The target is peptidoglycan-associated lipoprotein.

Target sequence: MNLKQLALATAVATLLAACASTKPAETPAAPVTQAPTTQAPVTSGSEQNQVAMDPLNDPNSPLAKRSVYFAFDSSAVDGEGKTTVANHADYLKGHDKKVIIQGNTDARGSREYNLALGQRRAESVKHAMEVLGVKESQLEAVSFGKEKPKATGHSDADYAENRRADIVYQGQ

Starting minibinder sequence: MRERFRRAIENQARYGAVTPEEAEEVIREFDELLRRRPGVPDDDEDAYFDLLGEAYAAVRRRHR

The two are predicted to dock like this:
């Protein structure tokens, strides 16, 4: 299966966040100006008093970084990974959202070994979030091992891209 | 530690990394490996992850 289709769940969530279904309501009068922002379609449903942009949908938000990368043979969360975890932990503590932390490995080693290593990576991220105050009920850790590679080549750069844990938000 | 790893295997099945049938067999094999190796300390995380991989490999050998 081409894994681009697994982004379907996240793409569906962004489509639901857009909630464009409110547009079909008749627009009796052209409102005054619509000097909108450049790319964010105005979700002008009805709350014109304050427009709250969900940071999960803001590509300039720190929450746009959804992956924690690991050094070779490591499951430690350090460096930029700590920052990524902290940003998502802050968001999760303020919102009733759930995440699946998906652990991944590069292609070296057996499928079976990599299922275990990916689990260790996912659990390291989950633990770091729990230390920061995220409820365990908001977090699940699962390993895909090497079954869902981000990069399919065999270069050191490809391996580095696959040594990761992805933070995947679940709908409702 | 054993319950933590049992849950990890169940989650792998729930999210489609392995089949539910494989997960059930892996849990049984994992428990058997622990029973046959009483020297594994309960706090030895690395040993538990090694046993997890070994359990998956043993189950795969039985099915090819």
């Amino acid at each position: 299966m081409n894994l681009k289709q697994l982004a379907l769940a996240t793409a569906v969530a962004t489509l639901l966040a857009a909630c464009a279904s409110t547009k079909p309501a008749e627009t009796p009068a052209a409102p005054v100006t619509q000097a909108p922002t450049t790319q964010a379609p105005v979700t002008s449903g009805s709350e014109q008093n304050q427009v709250a942009m969900d940071p999960l949908n803001d590509p300039n938000s720190p929450l746009a970084k959804r992956s924690v990368y690991f050094a070779f043979d490591s499951s430690a969360v350090d460096g930029e990974g700590k920052t990524t975890v902290a940003n998502h932990a802050d968001y999760l503590k303020g919102h009733d959202k759930k995440v699946i932390i998906q652990g991944n490995t590069d292609a070296r080693g057996s499928r079976e070994y990599n299922l275990a290593l990916g689990q260790r990576r996912a659990e390291s991220v989950k633990h770091a979030m729990e230390v920061l105050g995220v409820k365990e009920s908001q977090l699940e850790a699962v390993s895909f091992g090497k079954e869902k590679p981000k990069a399919t080549g065999h270069s050191d750069a490809d391996y580095a891209e696959n040594r990761r844990a992805d933070i995947v938000y679940q709908g409702q | 530690m054993r319950e933590r790893f049992r849950r990890a295997i169940e989650n792998q099945a729930r999210y489609g990394a392995v089949t539910p049938e494989e997960a059930e067999e892996v849990i049984r094999e994992f428990d058997e490996l622990l029973r046959r190796r009483p020297g594994v300390p309960d706090d030895d995380e690395d040993a538990y992850f090694d046993l997890l991989g070994e359990a998956y490999a043993a189950v795969r050998r039985r099915h090819r």

No experiment stands behind these structures or binding outcomes; all are computed predictions.

The first variant carries R14Q, Y56F and R60K, and its predicted binding stays about where it was. Binder helix 1 loses a positive charge, while helix 3 loses a hydroxyl and trades one basic side chain for another. Neither design has a reliable placement on the target, so there are no contacts to compare. The start remains the best design so far.

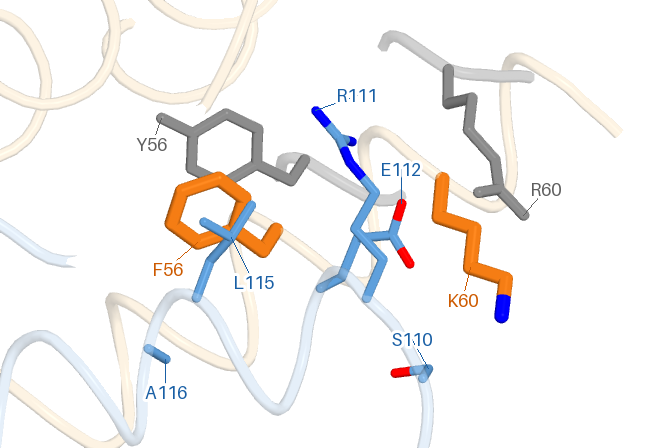
Binder mutations Y56F and R60K with target R111, E112 and L115, showing old side chains in gray, new ones in orange and target residues in blue. Each close-up shows one of several predicted models, with close polar atoms joined by dashes; the text counts only contacts that most of the models share.

After N11R alone, the predicted affinity is about the same. A long, positive side chain replaces a short amide in helix 1, but the binder still finds no definite position, and the mutation is set aside.

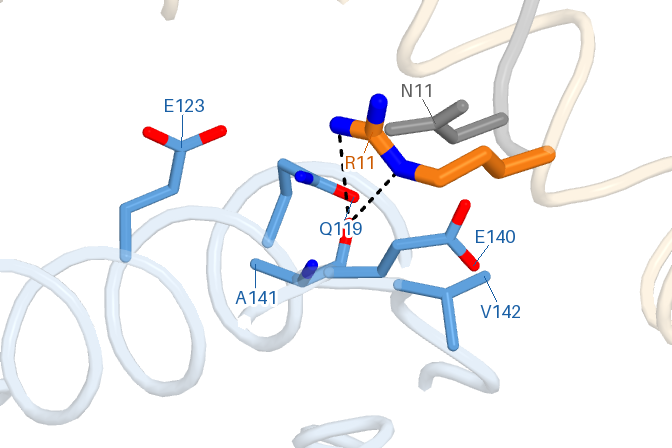
Binder mutation N11R with target E123, E140, A141 and V142.

If N11L, F49D and R60N are made, the binder is expected to bind worse. Helix 1 gains a hydrophobic group, while helix 3 swaps an aromatic ring for an acid and loses an arginine. Without a trustworthy model of the complex, the decline cannot be traced to any one mutation.

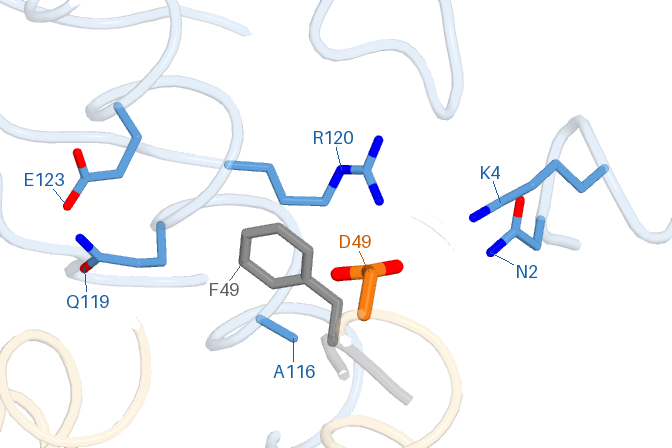
Binder mutation F49D with target A116, Q119, R120 and E123.

With A8G, E22D and F49Q in place, the binder plausibly binds worse, according to the prediction. Glycine may loosen helix 1, the acid in helix 2 is shortened, and helix 3 again loses its ring at position 49. That shared loss suggests the ring is useful, though the mutations are bundled and the placement is uncertain.

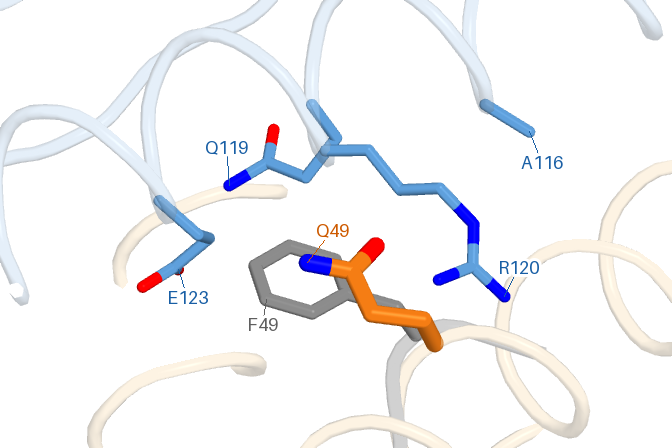
Binder mutation F49Q, with the old binder laid onto the new pose, and target A116, Q119, R120 and E123.

The Y15F, Y56W and R60G form is predicted to grip the target about as tightly as the start. Binder positions 15 in helix 1 and 56 in helix 3 both stay aromatic, which may limit the disturbance. No dependable interface emerges, and the start is retained.

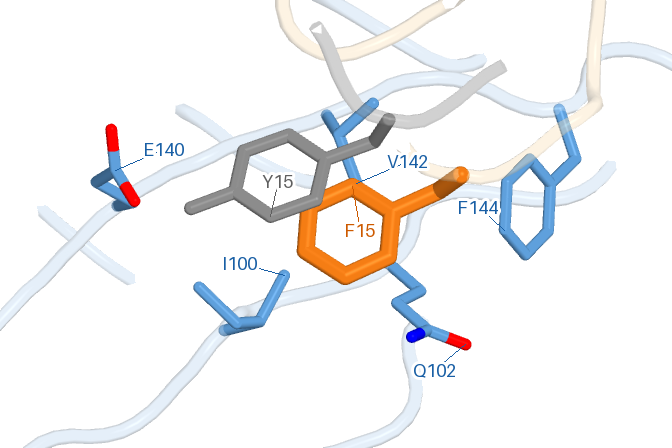
Binder mutation Y15F with target I100, E140, V142 and F144.

With R14Y, A17F and D46E, predicted binding goes down. Bulky rings enter helix 1 and the loop after it, and an acid in helix 3 grows longer. Crowding is possible, but there are no reliable contacts to support that reading.

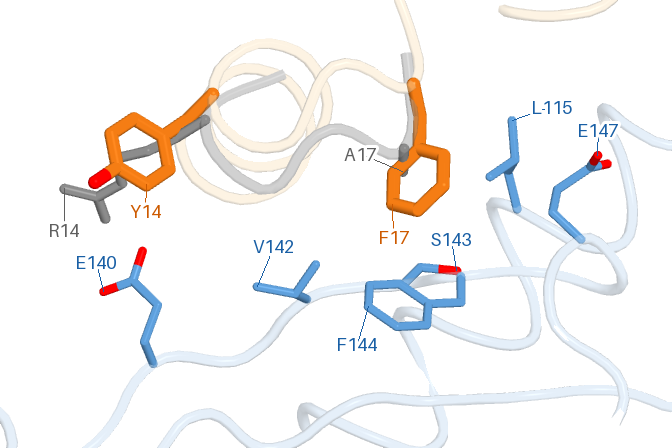
Binder mutations A17F and R14Y with target E140, V142 and F144.

After A8V, Y15S and D46N, the computed affinity is lower. Helix 1 loses a large ring and takes on valine, a poorer helix former than alanine, while helix 3 loses a negative charge. Any of these could matter, since the placement remains unresolved. The start is still the best design so far.

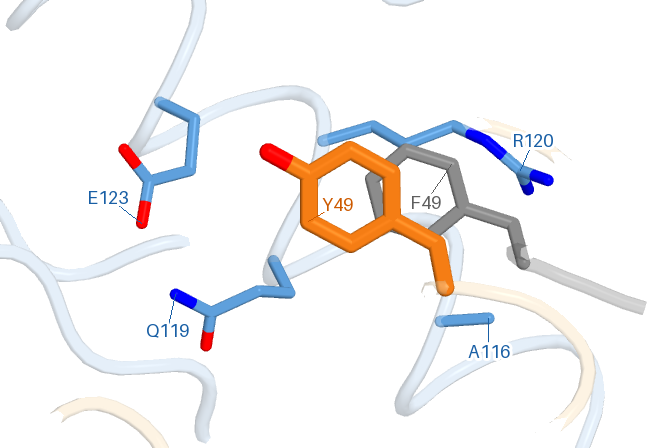
Binder mutation F49Y with target A116, Q119, R120 and E123.

That variant comes after one carrying R4P, Q12M and F49Y, also made from the start, which is expected to bind about equally well. There, helix 1 receives a potentially disruptive proline and a hydrophobic methionine, and no settled complex appears. Position 49 keeps a ring, consistent with an aromatic preference, although opposing effects could be cancelling. Neither variant is carried forward.

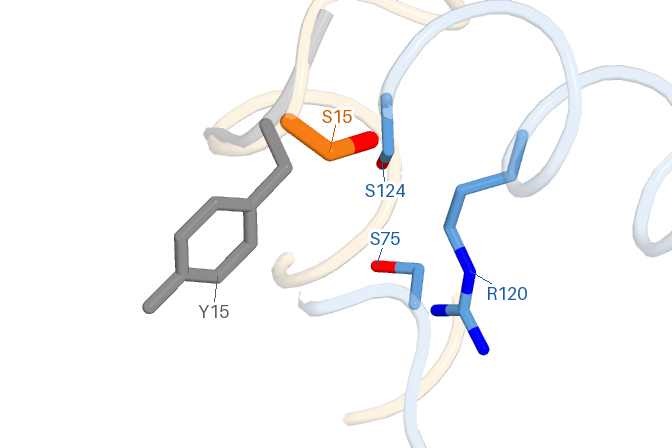
Binder mutation Y15S, with the old binder laid onto the new pose, and target S75, R120 and S124.

With Q12M, L52M and Y56F in place, the binder is predicted to bind better, and it now takes a well-defined position against a target helix. Binder M12 in helix 1 rests on target Q119. From helix 3, M52 meets target A116 and Q119, and F56 lies against target E112 and L115. Flexible methionines and a ring without a hydroxyl probably suit this surface, where nonpolar residues adjoin the carbon stems of polar ones. Q12M and Y56F have each appeared in other combinations without a gain, and L52M is not isolated, so the credit belongs to the set. This becomes the best design so far.

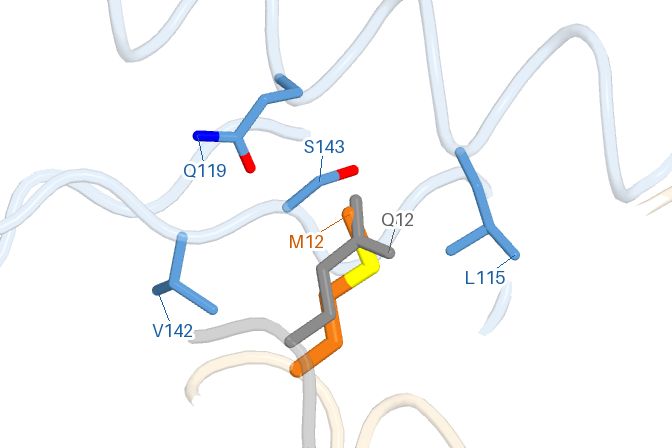
Binder mutation Q12M with target L115, Q119, V142 and S143.

The N11M, V18E and E22Y form of that design is modelled to grip less tightly. Beforehand, binder N11 hydrogen-bonds to target E140 and nestles against E140 and V142. Binder E22 in helix 2 forms a salt bridge with target R111, and loop residue V18 grazes target R111 and L115. Afterwards, the placement is no longer reliable. Methionine cannot reproduce the amide's hydrogen bonding, tyrosine lacks the charge for the bridge, and glutamate puts a charge near a leucine, so each may contribute. The variant is dropped.

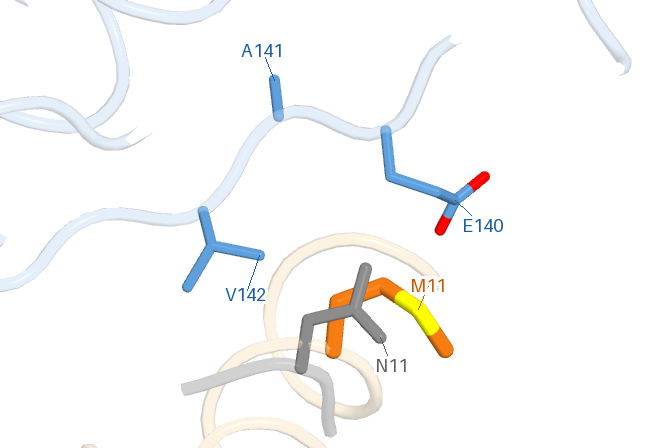
Binder mutation N11M with target E140, A141 and V142.

With R4A, G16S and D46V, predicted binding goes down sharply. In the best design so far, R4 in helix 1 pairs with target E123, D46 in helix 3 pairs with target R120, and loop residue G16 just brushes target K148. The variant removes the binder's charge from both salt bridges and loses its defined position. Those pairings probably help orient the binder, though replacing a loop glycine could also strain the backbone. None of these mutations is kept.

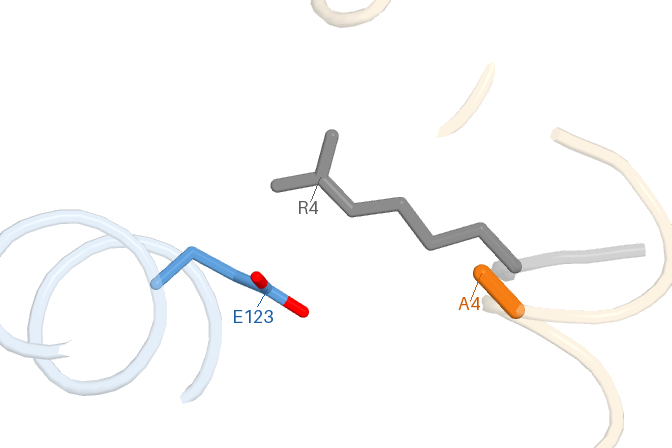
Binder mutation R4A with target E123.

After E45V alone, the predicted affinity is much higher. Binder E45 in helix 3 has no persistent target contact, and valine only skims target R120. Elsewhere, binder R60 comes to rest against target E112, while the hydrogen bond from binder N11 to target E140 and the salt bridge from binder D50 to target R120 disappear. The gain belongs to this mutation, but the contacts do not explain its size. Removing an acid from a very acidic stretch of the binder may let helix 3 settle more favorably. This is the new best design so far.

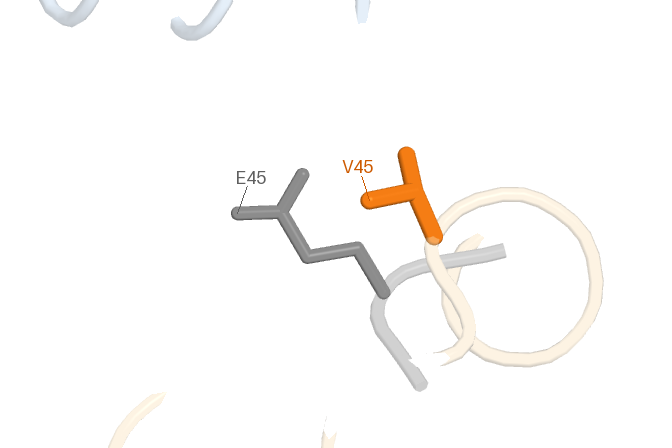
Binder mutation E45V, with no target residue close enough to be drawn.

If R4P, N11R and T19S are added, the binder is expected to bind worse. Proline at position 4 gives up the salt bridge to target E123. Binder R11 keeps the asparagine's hydrogen bond to the target A141 backbone and its contact with target V142, while also reaching E140 and bridging to E123. Binder D50 regains its pairing with target R120, and loop position 19 has no lasting contact in either form. The new interactions apparently fail to offset losing R4 or putting proline in a helix. R4P came with no decline earlier, but that design had no defined interface to lose. The variant is discarded.

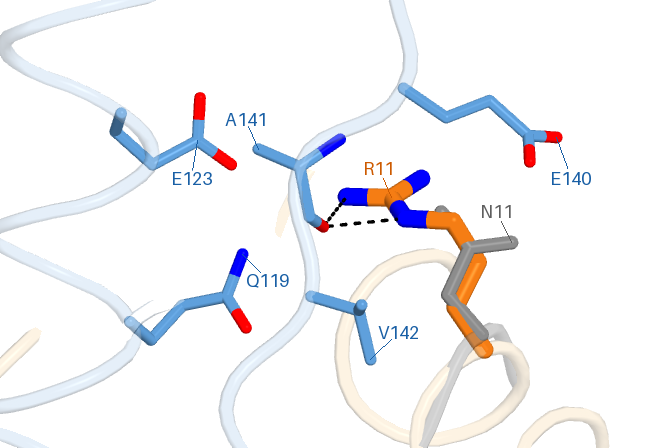
Binder mutation N11R with target E123, E140, A141 and V142.

With N11R, G53A and A58V in place, the binder plausibly binds better, as computed. Binder R11 preserves the hydrogen bond to the target A141 backbone and leans on target E140, where asparagine leaned on V142. In helix 3, A53 adds a light touch on target Y113 to glycine's faint contacts with E112 and A116, and may also steady the helix. Position 58 makes no sustained contact either way. Since N11R has now accompanied neutral, worse and better predictions, it cannot be credited alone. All three mutations are carried forward.

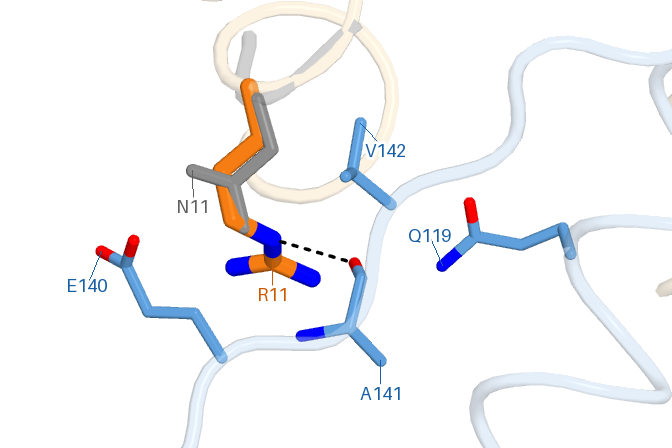
Binder mutation N11R with target Q119, E140, A141 and V142.

The E3R, P41R and D50R form is predicted to grip the target more tightly. These positions lie in helix 1, a loop and helix 3 respectively, and none holds a stable target contact before or after, so direct contacts do not explain the gain. The binder becomes considerably more positive, which might alter longer-range attraction or its own internal charge balance. This becomes the best design so far.

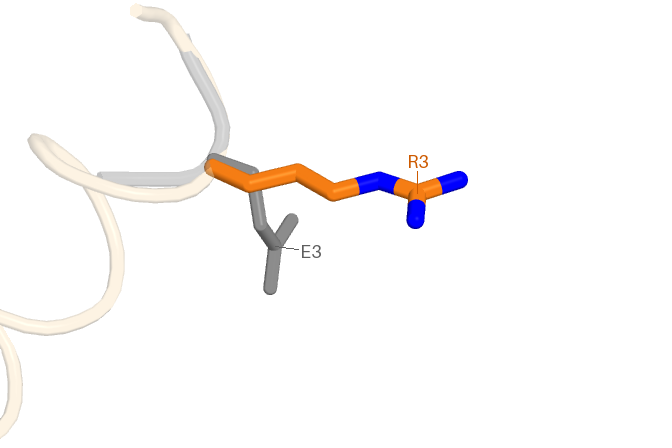
Binder mutation E3R, with no target residue near enough to be shown.

With M12A, A17L and V18I, predicted binding falls steeply. Before the change, binder M12 sits against target Q119, loop residue A17 fits against target F144, and V18 lightly contacts target R111 and L115. The variant has no dependable placement. Shortening the methionine may leave a gap while the larger loop residues crowd the target, but these effects are not separated. The mutations are rejected.

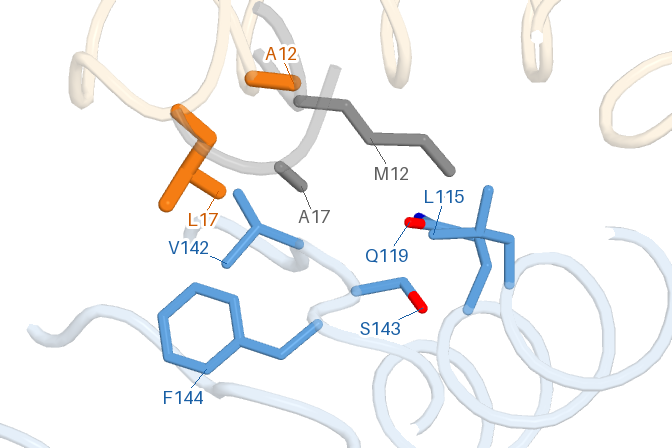
Binder mutations A17L and M12A with target L115, Q119 and F144.

The best design overall carries E3R, N11R, Q12M, P41R, E45V, D50R, L52M, G53A, Y56F and A58V. It is predicted to bind far better than the start, through a confidently modelled interface.

Final sequence: MRRRFRRAIERMARYGAVTPEEAEEVIREFDELLRRRPGVRDDDVDAYFRLMAEAFAVVRRRHR

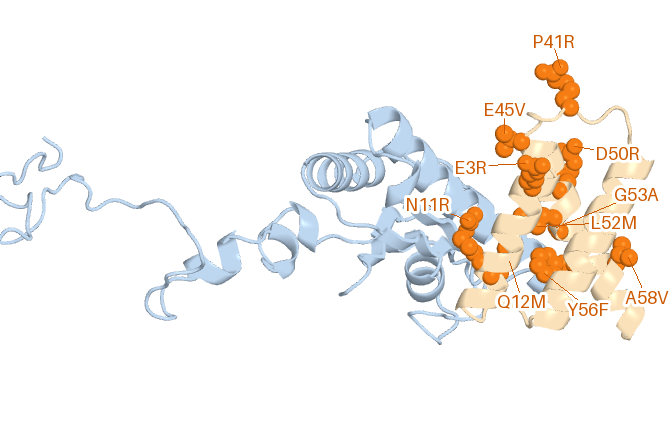
The whole final complex, with the target in pale blue, the binder in pale orange and side chains that differ from the start as orange spheres.

The predictions favor a binder that covers the target helix from R111 to E123 with nonpolar side chains. Methionines at binder positions 12 and 52 meet target Q119, F56 covers target E112 and L115, and F49 lies across target Q119, R120 and E123. Small alanines at binder positions 53 and 57 fit beside the same helix. Along the neighboring target strand, binder R11 hydrogen-bonds to the A141 backbone, while binder Y15 hydrogen-bonds to E140 and sets its ring against target I100, V142 and F144. Binder A17 also fits against F144.

Complementary charges surround this patch, with binder R4, R14, E22, D46 and R60 pairing with target E123, E140, R111, R120 and E112, respectively. Valine in place of glutamate at binder position 45 is the only isolated predicted gain, and more positive charge outside the interface also appears favorable. Although the evidence comes from combined mutations, the predictions argue against removing the salt bridges at binder positions 4, 22 and 46, replacing the rings at 15 or 49 with smaller polar groups, or shrinking M12 while enlarging the loop residues at 17 and 18.